The target was a DinB superfamily protein from Salinimicrobium.

Target sequence: MKEKVLEAQLEEMRGYIQHKAKLNTKVSSAPVGWHLAHNLKVIHSILDGLENSDPDQYRRSFSWKKQLVYLTGKIPRGKARAPKRVIPEDNISEGELREQINSAKTGVNCIVNQSEKSYFEHPFFGHIKRDETAKFLVIHTEHHLKIIRDILK

Starting minibinder: NDNPEENRALFMEIVAYARENFSGEDFEMIMDIVRDITFTRTQLELTMAMVKGEEAYEEYLEELRRQQ

Computed backbone of the complex, before any changes:
């Protein structure tokens, strides 16, 4: 279910690559291409996190922020700064965006192959386990897709 | 059972609790997430439990399991 939603979201992102230079400063200080590249960098960073985590080091913790975001599907506007590792470089090409979408689709379909307690670390949510990951990716991707759709109105 | 007047009252109770118990920044985050959502009664109860903390949240989840 969540994997099918994420696949559809990735295909929508592919459709926006031709618009990567479009900008609307009333909506965002960054063009469409930045949002595409940022979201792909987040996806790949999370997939790498799962693969490289030590499942024996997983620790459960409570985060009202996580629970509220997961309940509502909404990420707060402008409250969290993106870590430097997910800030994309300038001038990412259409070809590279297409390649990153293809690899993201492959990587997302392989999440189930990780250990149950494989995790990535979120600055506000703590450890996010394998089975919680697809929902996070859907929520985060939709956040940036909403911004892109508003830029292109 | 979704009673709109009771649901509105619970929503306002959540807002009042969050305003009193969270920093201004965290309160604004809560409001930014919840203000445009039409919640079911169960979602409102979950939200109140989340903002009250881990013990309240886990207790509410256990209650939901017993109702299945």
């Amino acid at each position: 279910m969540k994997e099918k939603v994420l696949e559809a979201q990735l295909e929508e992102m592919r459709g926006y690559i031709q618009h990567k230079a479009k900008l609307n400063t009333k909506v965002s200080s960054a063009p469409v291409g930045w949002h595409l590249a940022h979201n792909l960098k987040v996806i790949h960073s999370i997939l790498d996190g799962l693969e490289n985590s030590d499942p024996d080091q997983y620790r459960r913790s409570f985060s009202w922020k996580k629970q509220l975001v997961y309940l509502t599907g909404k990420i707060p506007r402008g409250k969290a700064r993106a870590p430097k590792r997910v800030i994309p470089e300038d001038n990412i090409s259409e070809g590279e965006l297409r390649e990153q979408i293809n690899s993201a689709k492959t990587g997302v379909n392989c999440i189930v192959n990780q250990s149950e307690k494989s995790y990535f670390e979120h600055p506000f949510f703590g450890h996010i386990k394998r089975d919680e990951t697809a929902k996070f990716l859907v929520i985060h991707t939709e956040h940036h897709l909403k911004i892109i759709r508003d830029i292109l109105k | 059972n979704d009673n709109p007047e009771e649901n509105r009252a619970l929503f306002m109770e959540i807002v009042a609790y969050a305003r009193e118990n969270f920093s201004g920044e965290d309160f604004e985050m809560i409001m930014d997430i919840v203000r445009d959502i039409t919640f079911t009664r169960t979602q409102l109860e979950l939200t109140m439990a989340m903002v009250k903390g881990e013990e309240a949240y886990e207790e509410y989840l256990e209650e939901l399991r017993r109702q299945q």

All structures and effects came from comparing computed models of the complex, and none was measured.

The first variant, E28Y+I30W+T47F, showed a large loss in predicted affinity against the starting design, which remained the reference. In the binder's second helix, Ile30 had rested on target Trp64, whereas tryptophan also reached Lys65, Leu68, Val69 and Pro76. Binder Phe47 met target Leu68, binder Met50 left target Leu71, and position 28 still had no steady partner. The added bulk may have disturbed the fit.

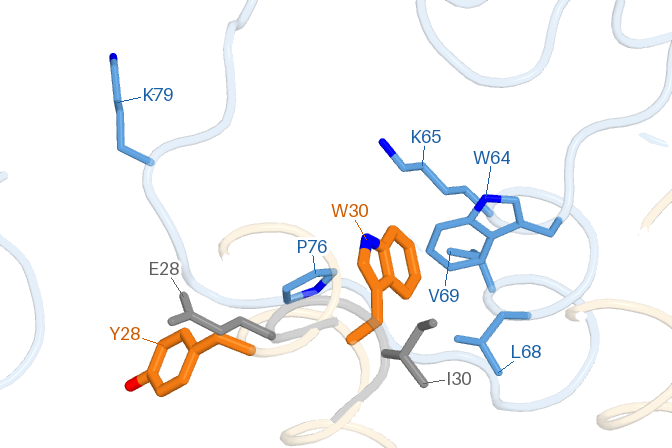
I30W and E28Y (old side chains gray, new ones orange), with target Trp64, Leu68 and Lys79 in blue. Throughout, dashed lines are the polar contacts of just the one model drawn; the text goes by what most predictions agree on, which may be fewer bonds.

Predicted binding strength for E28L+F39I+E54Q was far lower than for the reference. Binder Phe39, in a loop, had lain against target Thr72, and binder Glu54, in the fourth helix, against target Phe62. The variant could not be placed reliably, so its contacts offered no explanation.

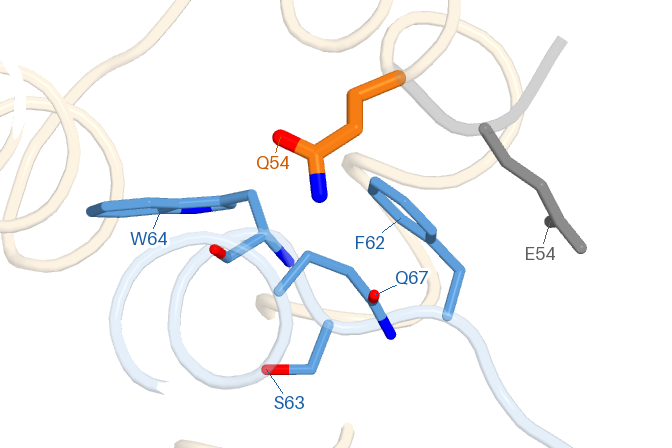
E54Q, superimposed on the reference pose, with target Phe62 and Gln67.

Following V34T+E54F, the binder was predicted to bind much more weakly. Threonine put a hydroxyl where binder Val34 had met target Leu68, plausibly a poor match for a hydrocarbon surface. No dependable complex emerged to show whether the new Phe54 could pair with target Phe62.

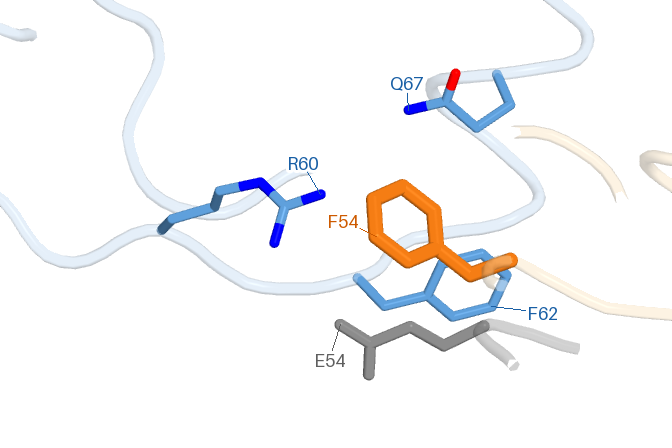
E54F beside target Arg60, Phe62 and Gln67.

Variant E25F+M50I+E58Y gave a large gain in predicted affinity and became the reference. In the third helix, binder Met50 had contacted target Gln67, Leu68 and Leu71; isoleucine kept the first two and exchanged Leu71 for Trp64. Binder Tyr58 gave up the glutamate's salt bridge to target Arg60, while position 25 still only grazed target Lys79. A stiffer, branched side chain against the tryptophan ring may have helped, although no replacement was tested alone.

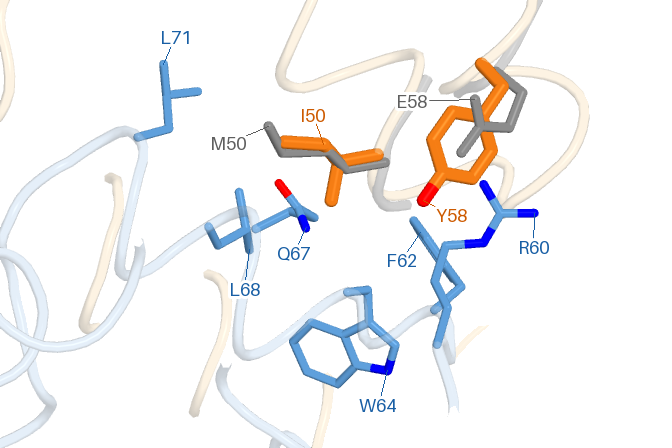
M50I and E58Y with target Arg60, Trp64, Leu68 and Leu71.

For F39L+I50V, computed binding strength fell far below that of the new reference. Leucine lost the hold of binder Phe39 on target Thr72, and both the shorter Val50 and the binder's Ile30 lost target Leu68. A new hydrogen bond from binder Tyr58 to target Arg60 apparently could not offset the thinner packing.

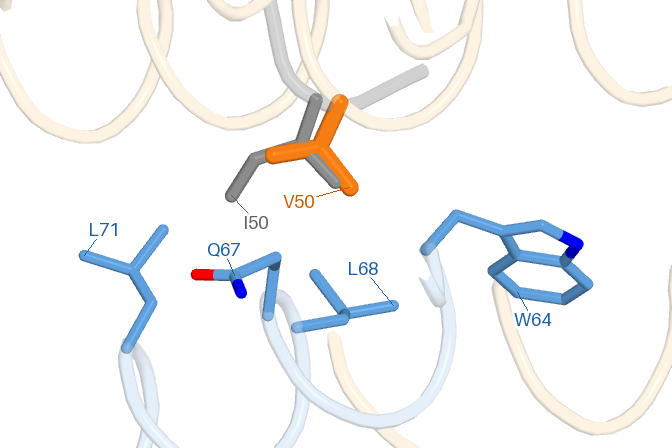
I50V with target Trp64, Gln67 and Leu68.

After I50S+Y58L, modelled binding was much weaker. Binder Ser50 hydrogen-bonded to target Gln67 but no longer touched Trp64, and binder Leu58 had no steady partner. The polar bond was probably a poor trade for hydrophobic cover of the tryptophan.

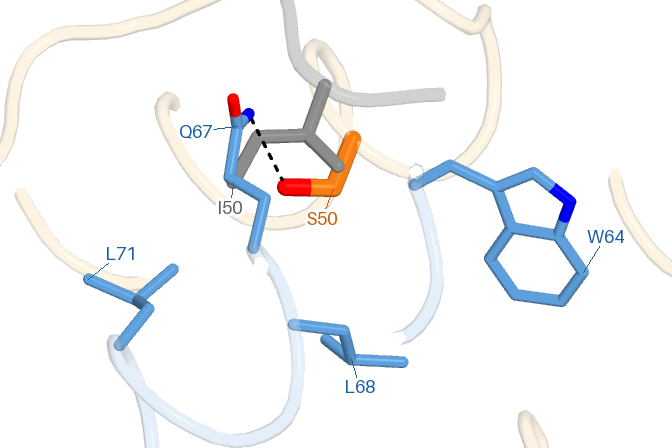
I50S with target Trp64, Gln67 and Leu68.

Variant E28Q+Q43S+I50V brought a large loss in expected affinity. Binder positions 28 and 43 remained peripheral, and this time Val50 kept the isoleucine's partners. However, binder Ile30, Ile37 and Phe39 parted from target Leu68, Lys74 and Thr72, respectively, suggesting a less favorable seating despite new contacts elsewhere.

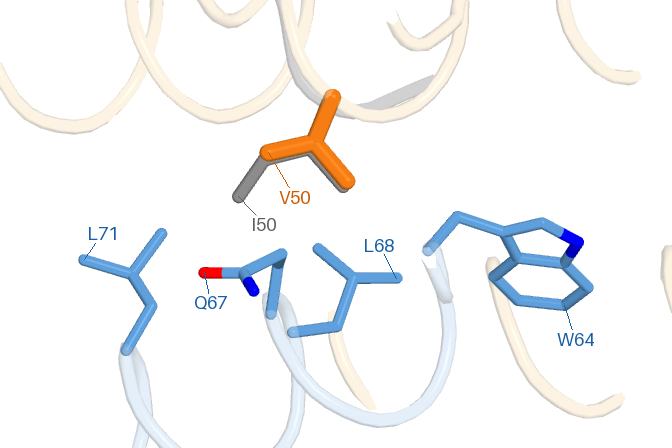
I50V among target Trp64, Gln67, Leu68 and Leu71.

Binding strength computed for F22W+Q43Y+I50Y was far below the reference. All three side chains grew, including binder residues 22 and 50, which had both touched target Trp64. Crowding around that ring was possible, but the model gave no trustworthy arrangement to confirm it.

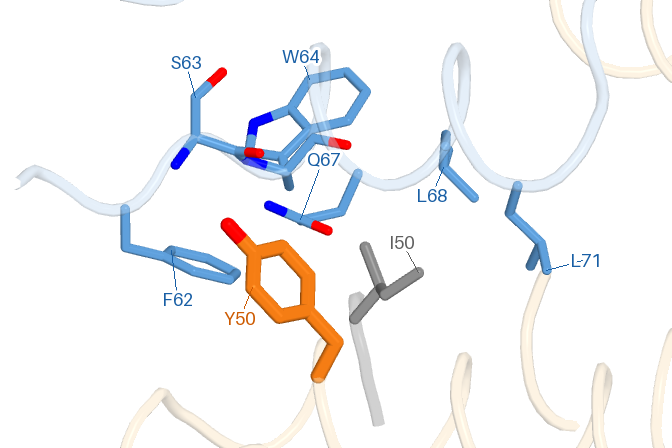
I50Y, overlaid on the reference pose, with target Trp64, Gln67 and Leu68.

Following F22L+I50M+Y58Q, the binder was expected to bind much more weakly. Its Leu22 still reached target Trp64, but the restored methionine again favored target Leu71 over Trp64. Binder Gln58 made no lasting contact, though Glu54 gained a salt bridge to target Arg60. This round was consistent with a preference for isoleucine at position 50.

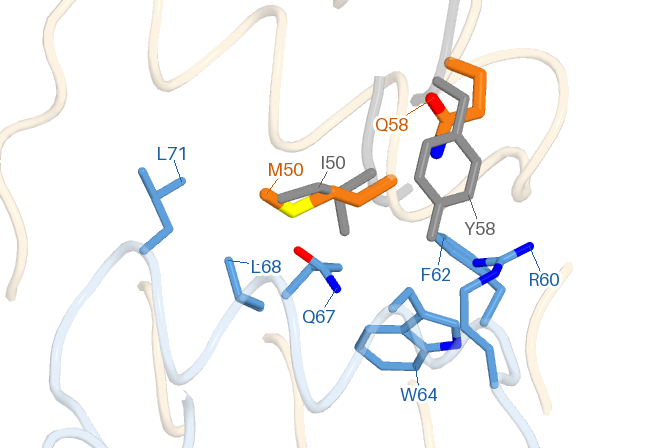
I50M and Y58Q with target Arg60, Trp64 and Leu71.

Variant D26L+E28R+M29Y showed a steep drop in predicted affinity. Leucine removed the charge through which binder Asp26 had paired with target Lys65, arginine added positive charge near target Lys79, and tyrosine replaced a methionine lying on target Lys65 and Pro76. No reliable placement was found, so a charge mismatch remained conjecture.

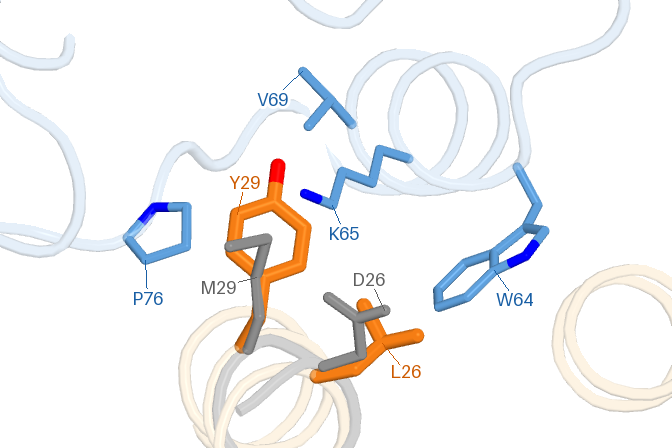
M29Y and D26L with target Trp64, Lys65 and Pro76.

Modelled binding strength for M29Q+I50T was far lower than for the reference. Both replacements made hydrophobic binder positions polar, one facing target Lys65 and Pro76, the other Trp64, Gln67 and Leu68. Poorer nonpolar packing was plausible, although the complex was too uncertain to inspect.

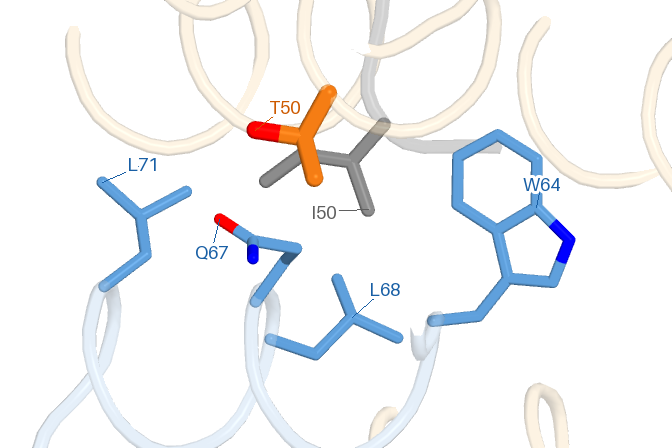
I50T with target Trp64, Gln67 and Leu68.

With E28H+I30R+D32I, predicted binding weakened greatly. Binder Ile30 had sat against target Trp64 and Leu68, and binder Asp32 against target Pro76. Burying arginine at the first of these sites would probably be costly, but no credible pose was available to distinguish among the replacements.

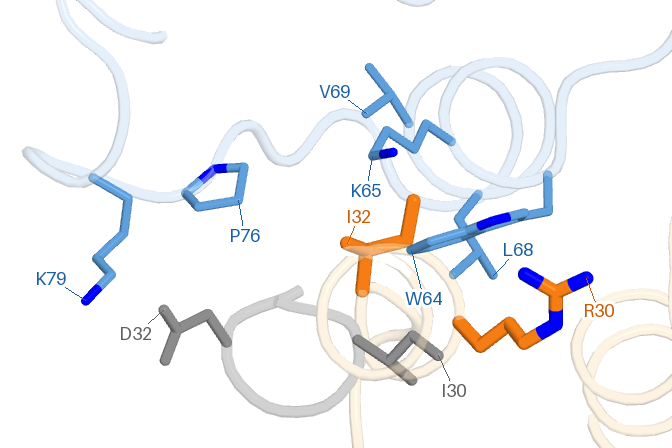
D32I and I30R, superimposed on the reference pose, with target Trp64, Leu68 and Pro76.

Variant G53K+Y57F produced a large loss in computed affinity. Binder Tyr57 had leaned on target Phe62 and Gln67 and hydrogen-bonded to the latter; phenylalanine, lacking the hydroxyl, held neither. The new loop lysine reached target Trp64, and binder Glu55 took over from Glu54 against target Phe62, suggesting that the fourth helix had shifted.

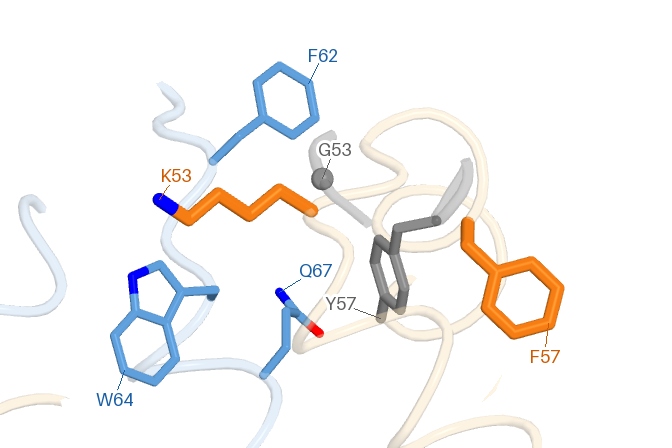
Y57F and G53K with target Phe62, Trp64 and Gln67.

Expected binding strength for I33V+I50M lay far below the reference. In the second helix, binder Val33 kept target Leu68 and Pro76 but traded Thr72 for Lys74 and Ile75. Binder Met50 again missed target Trp64, so either replacement could have been responsible.

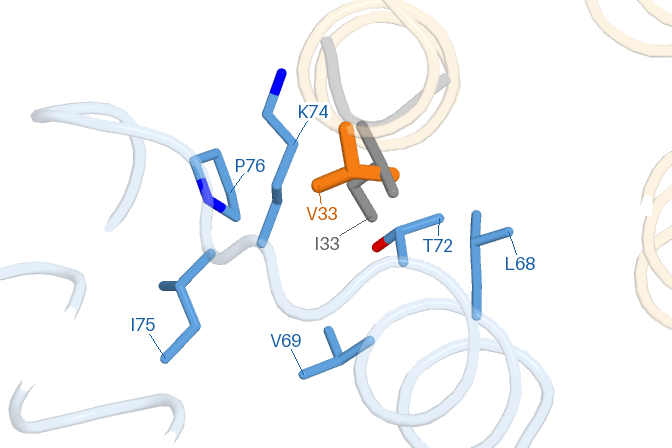
I33V with target Leu68, Thr72, Lys74 and Pro76.

Following D32W+I33W, the binder was predicted to bind about as strongly as before, and the reference was retained. Binder Trp32 spread from target Pro76 to Lys74 and Ile75, while binder Trp33 added target Trp64, Lys65 and Val69; both hydrogen-bonded to Lys74. Meanwhile, binder Ile30 and Leu46 lost target Leu68 and Leu71, respectively, perhaps cancelling those gains.

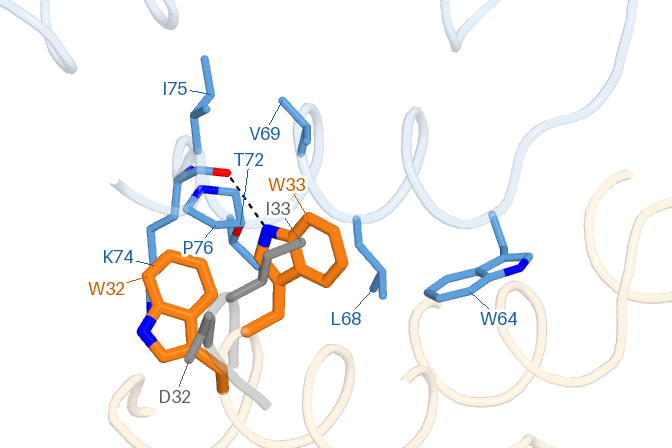
I33W and D32W with target Trp64, Lys74, Ile75 and Pro76.

Variant M29F+I30F gave a gain in predicted affinity and became the reference. Binder Phe29 kept the methionine's contacts with target Lys65 and Pro76 and added Trp64, Val69 and Phe124, while binder Phe30 preserved packing against target Trp64 and Leu68. The binder's Phe25 now also met target Phe124. Together, the rings seemed to extend the hydrophobic patch without sacrificing existing contacts.

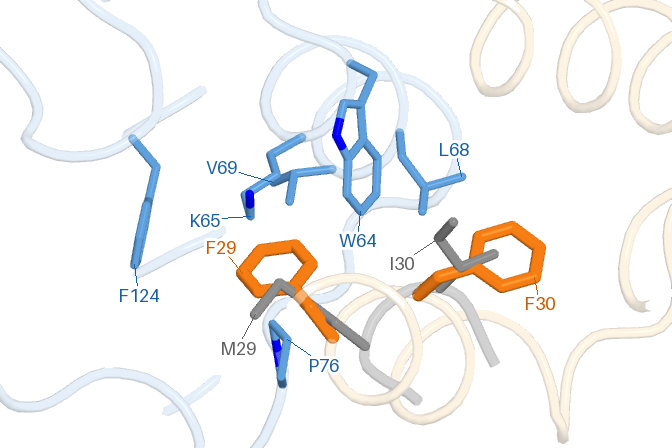
M29F and I30F with target Trp64, Leu68, Pro76 and Phe124.

Predicted binding strength for F22D+D26N+E54L was far lower than for this reference. Aspartate put a charge where binder Phe22 had covered target Trp64, asparagine could not keep the salt bridge to target Lys65, and leucine replaced the glutamate beside target Phe62. Without a reliable pose, the cause remained unresolved.

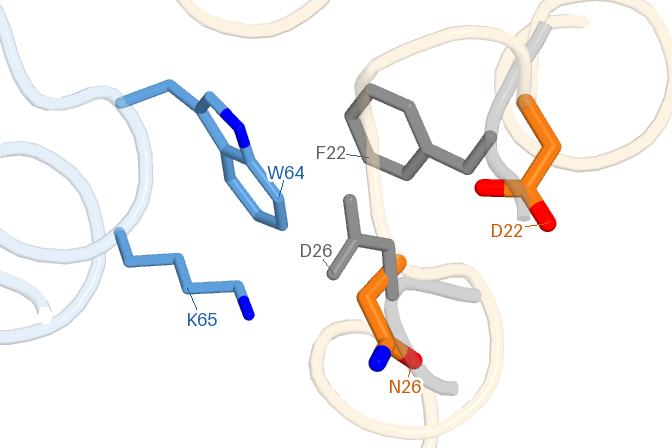
D26N and F22D with target Trp64 and Lys65.

The best design carried E25F+M29F+I30F+M50I+E58Y and was predicted to bind far more strongly than the starting one.

Final sequence: NDNPEENRALFMEIVAYARENFSGFDFEFFMDIVRDITFTRTQLELTMAIVKGEEAYYEYLEELRRQQ

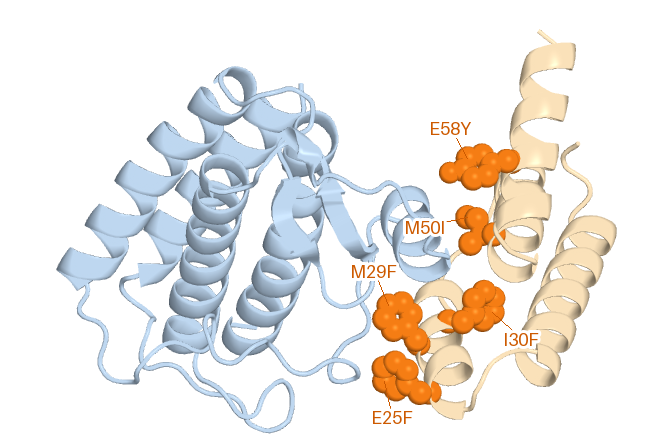
The final complex, with the target pale blue, the binder pale orange and the replaced side chains as orange spheres.

Overall, the predictions favored close hydrophobic cover of the target helix bearing Trp64 and Leu68. On the binder, this meant phenylalanines at 22, 29 and 30, isoleucines at 33 and 50, and valine at 34, with Phe25 extending the patch to target Phe124 and binder Phe39 covering target Thr72. Polar anchors bordered it: the binder's acidic Asp26 paired with target Lys65, and in the final model binder Tyr57 and Tyr58 hydrogen-bonded to target Gln67 and Arg60, respectively.

The predictions disfavored variants that made this patch polar or charged, removed binder Asp26 or Tyr57, or replaced its Ile50 with any alternative tried. Extra bulk was not enough by itself: tryptophans were tolerated together at binder positions 32 and 33, but appeared in much poorer variants at 22 and 30. Because every round combined replacements, these preferences for individual positions remained inferences.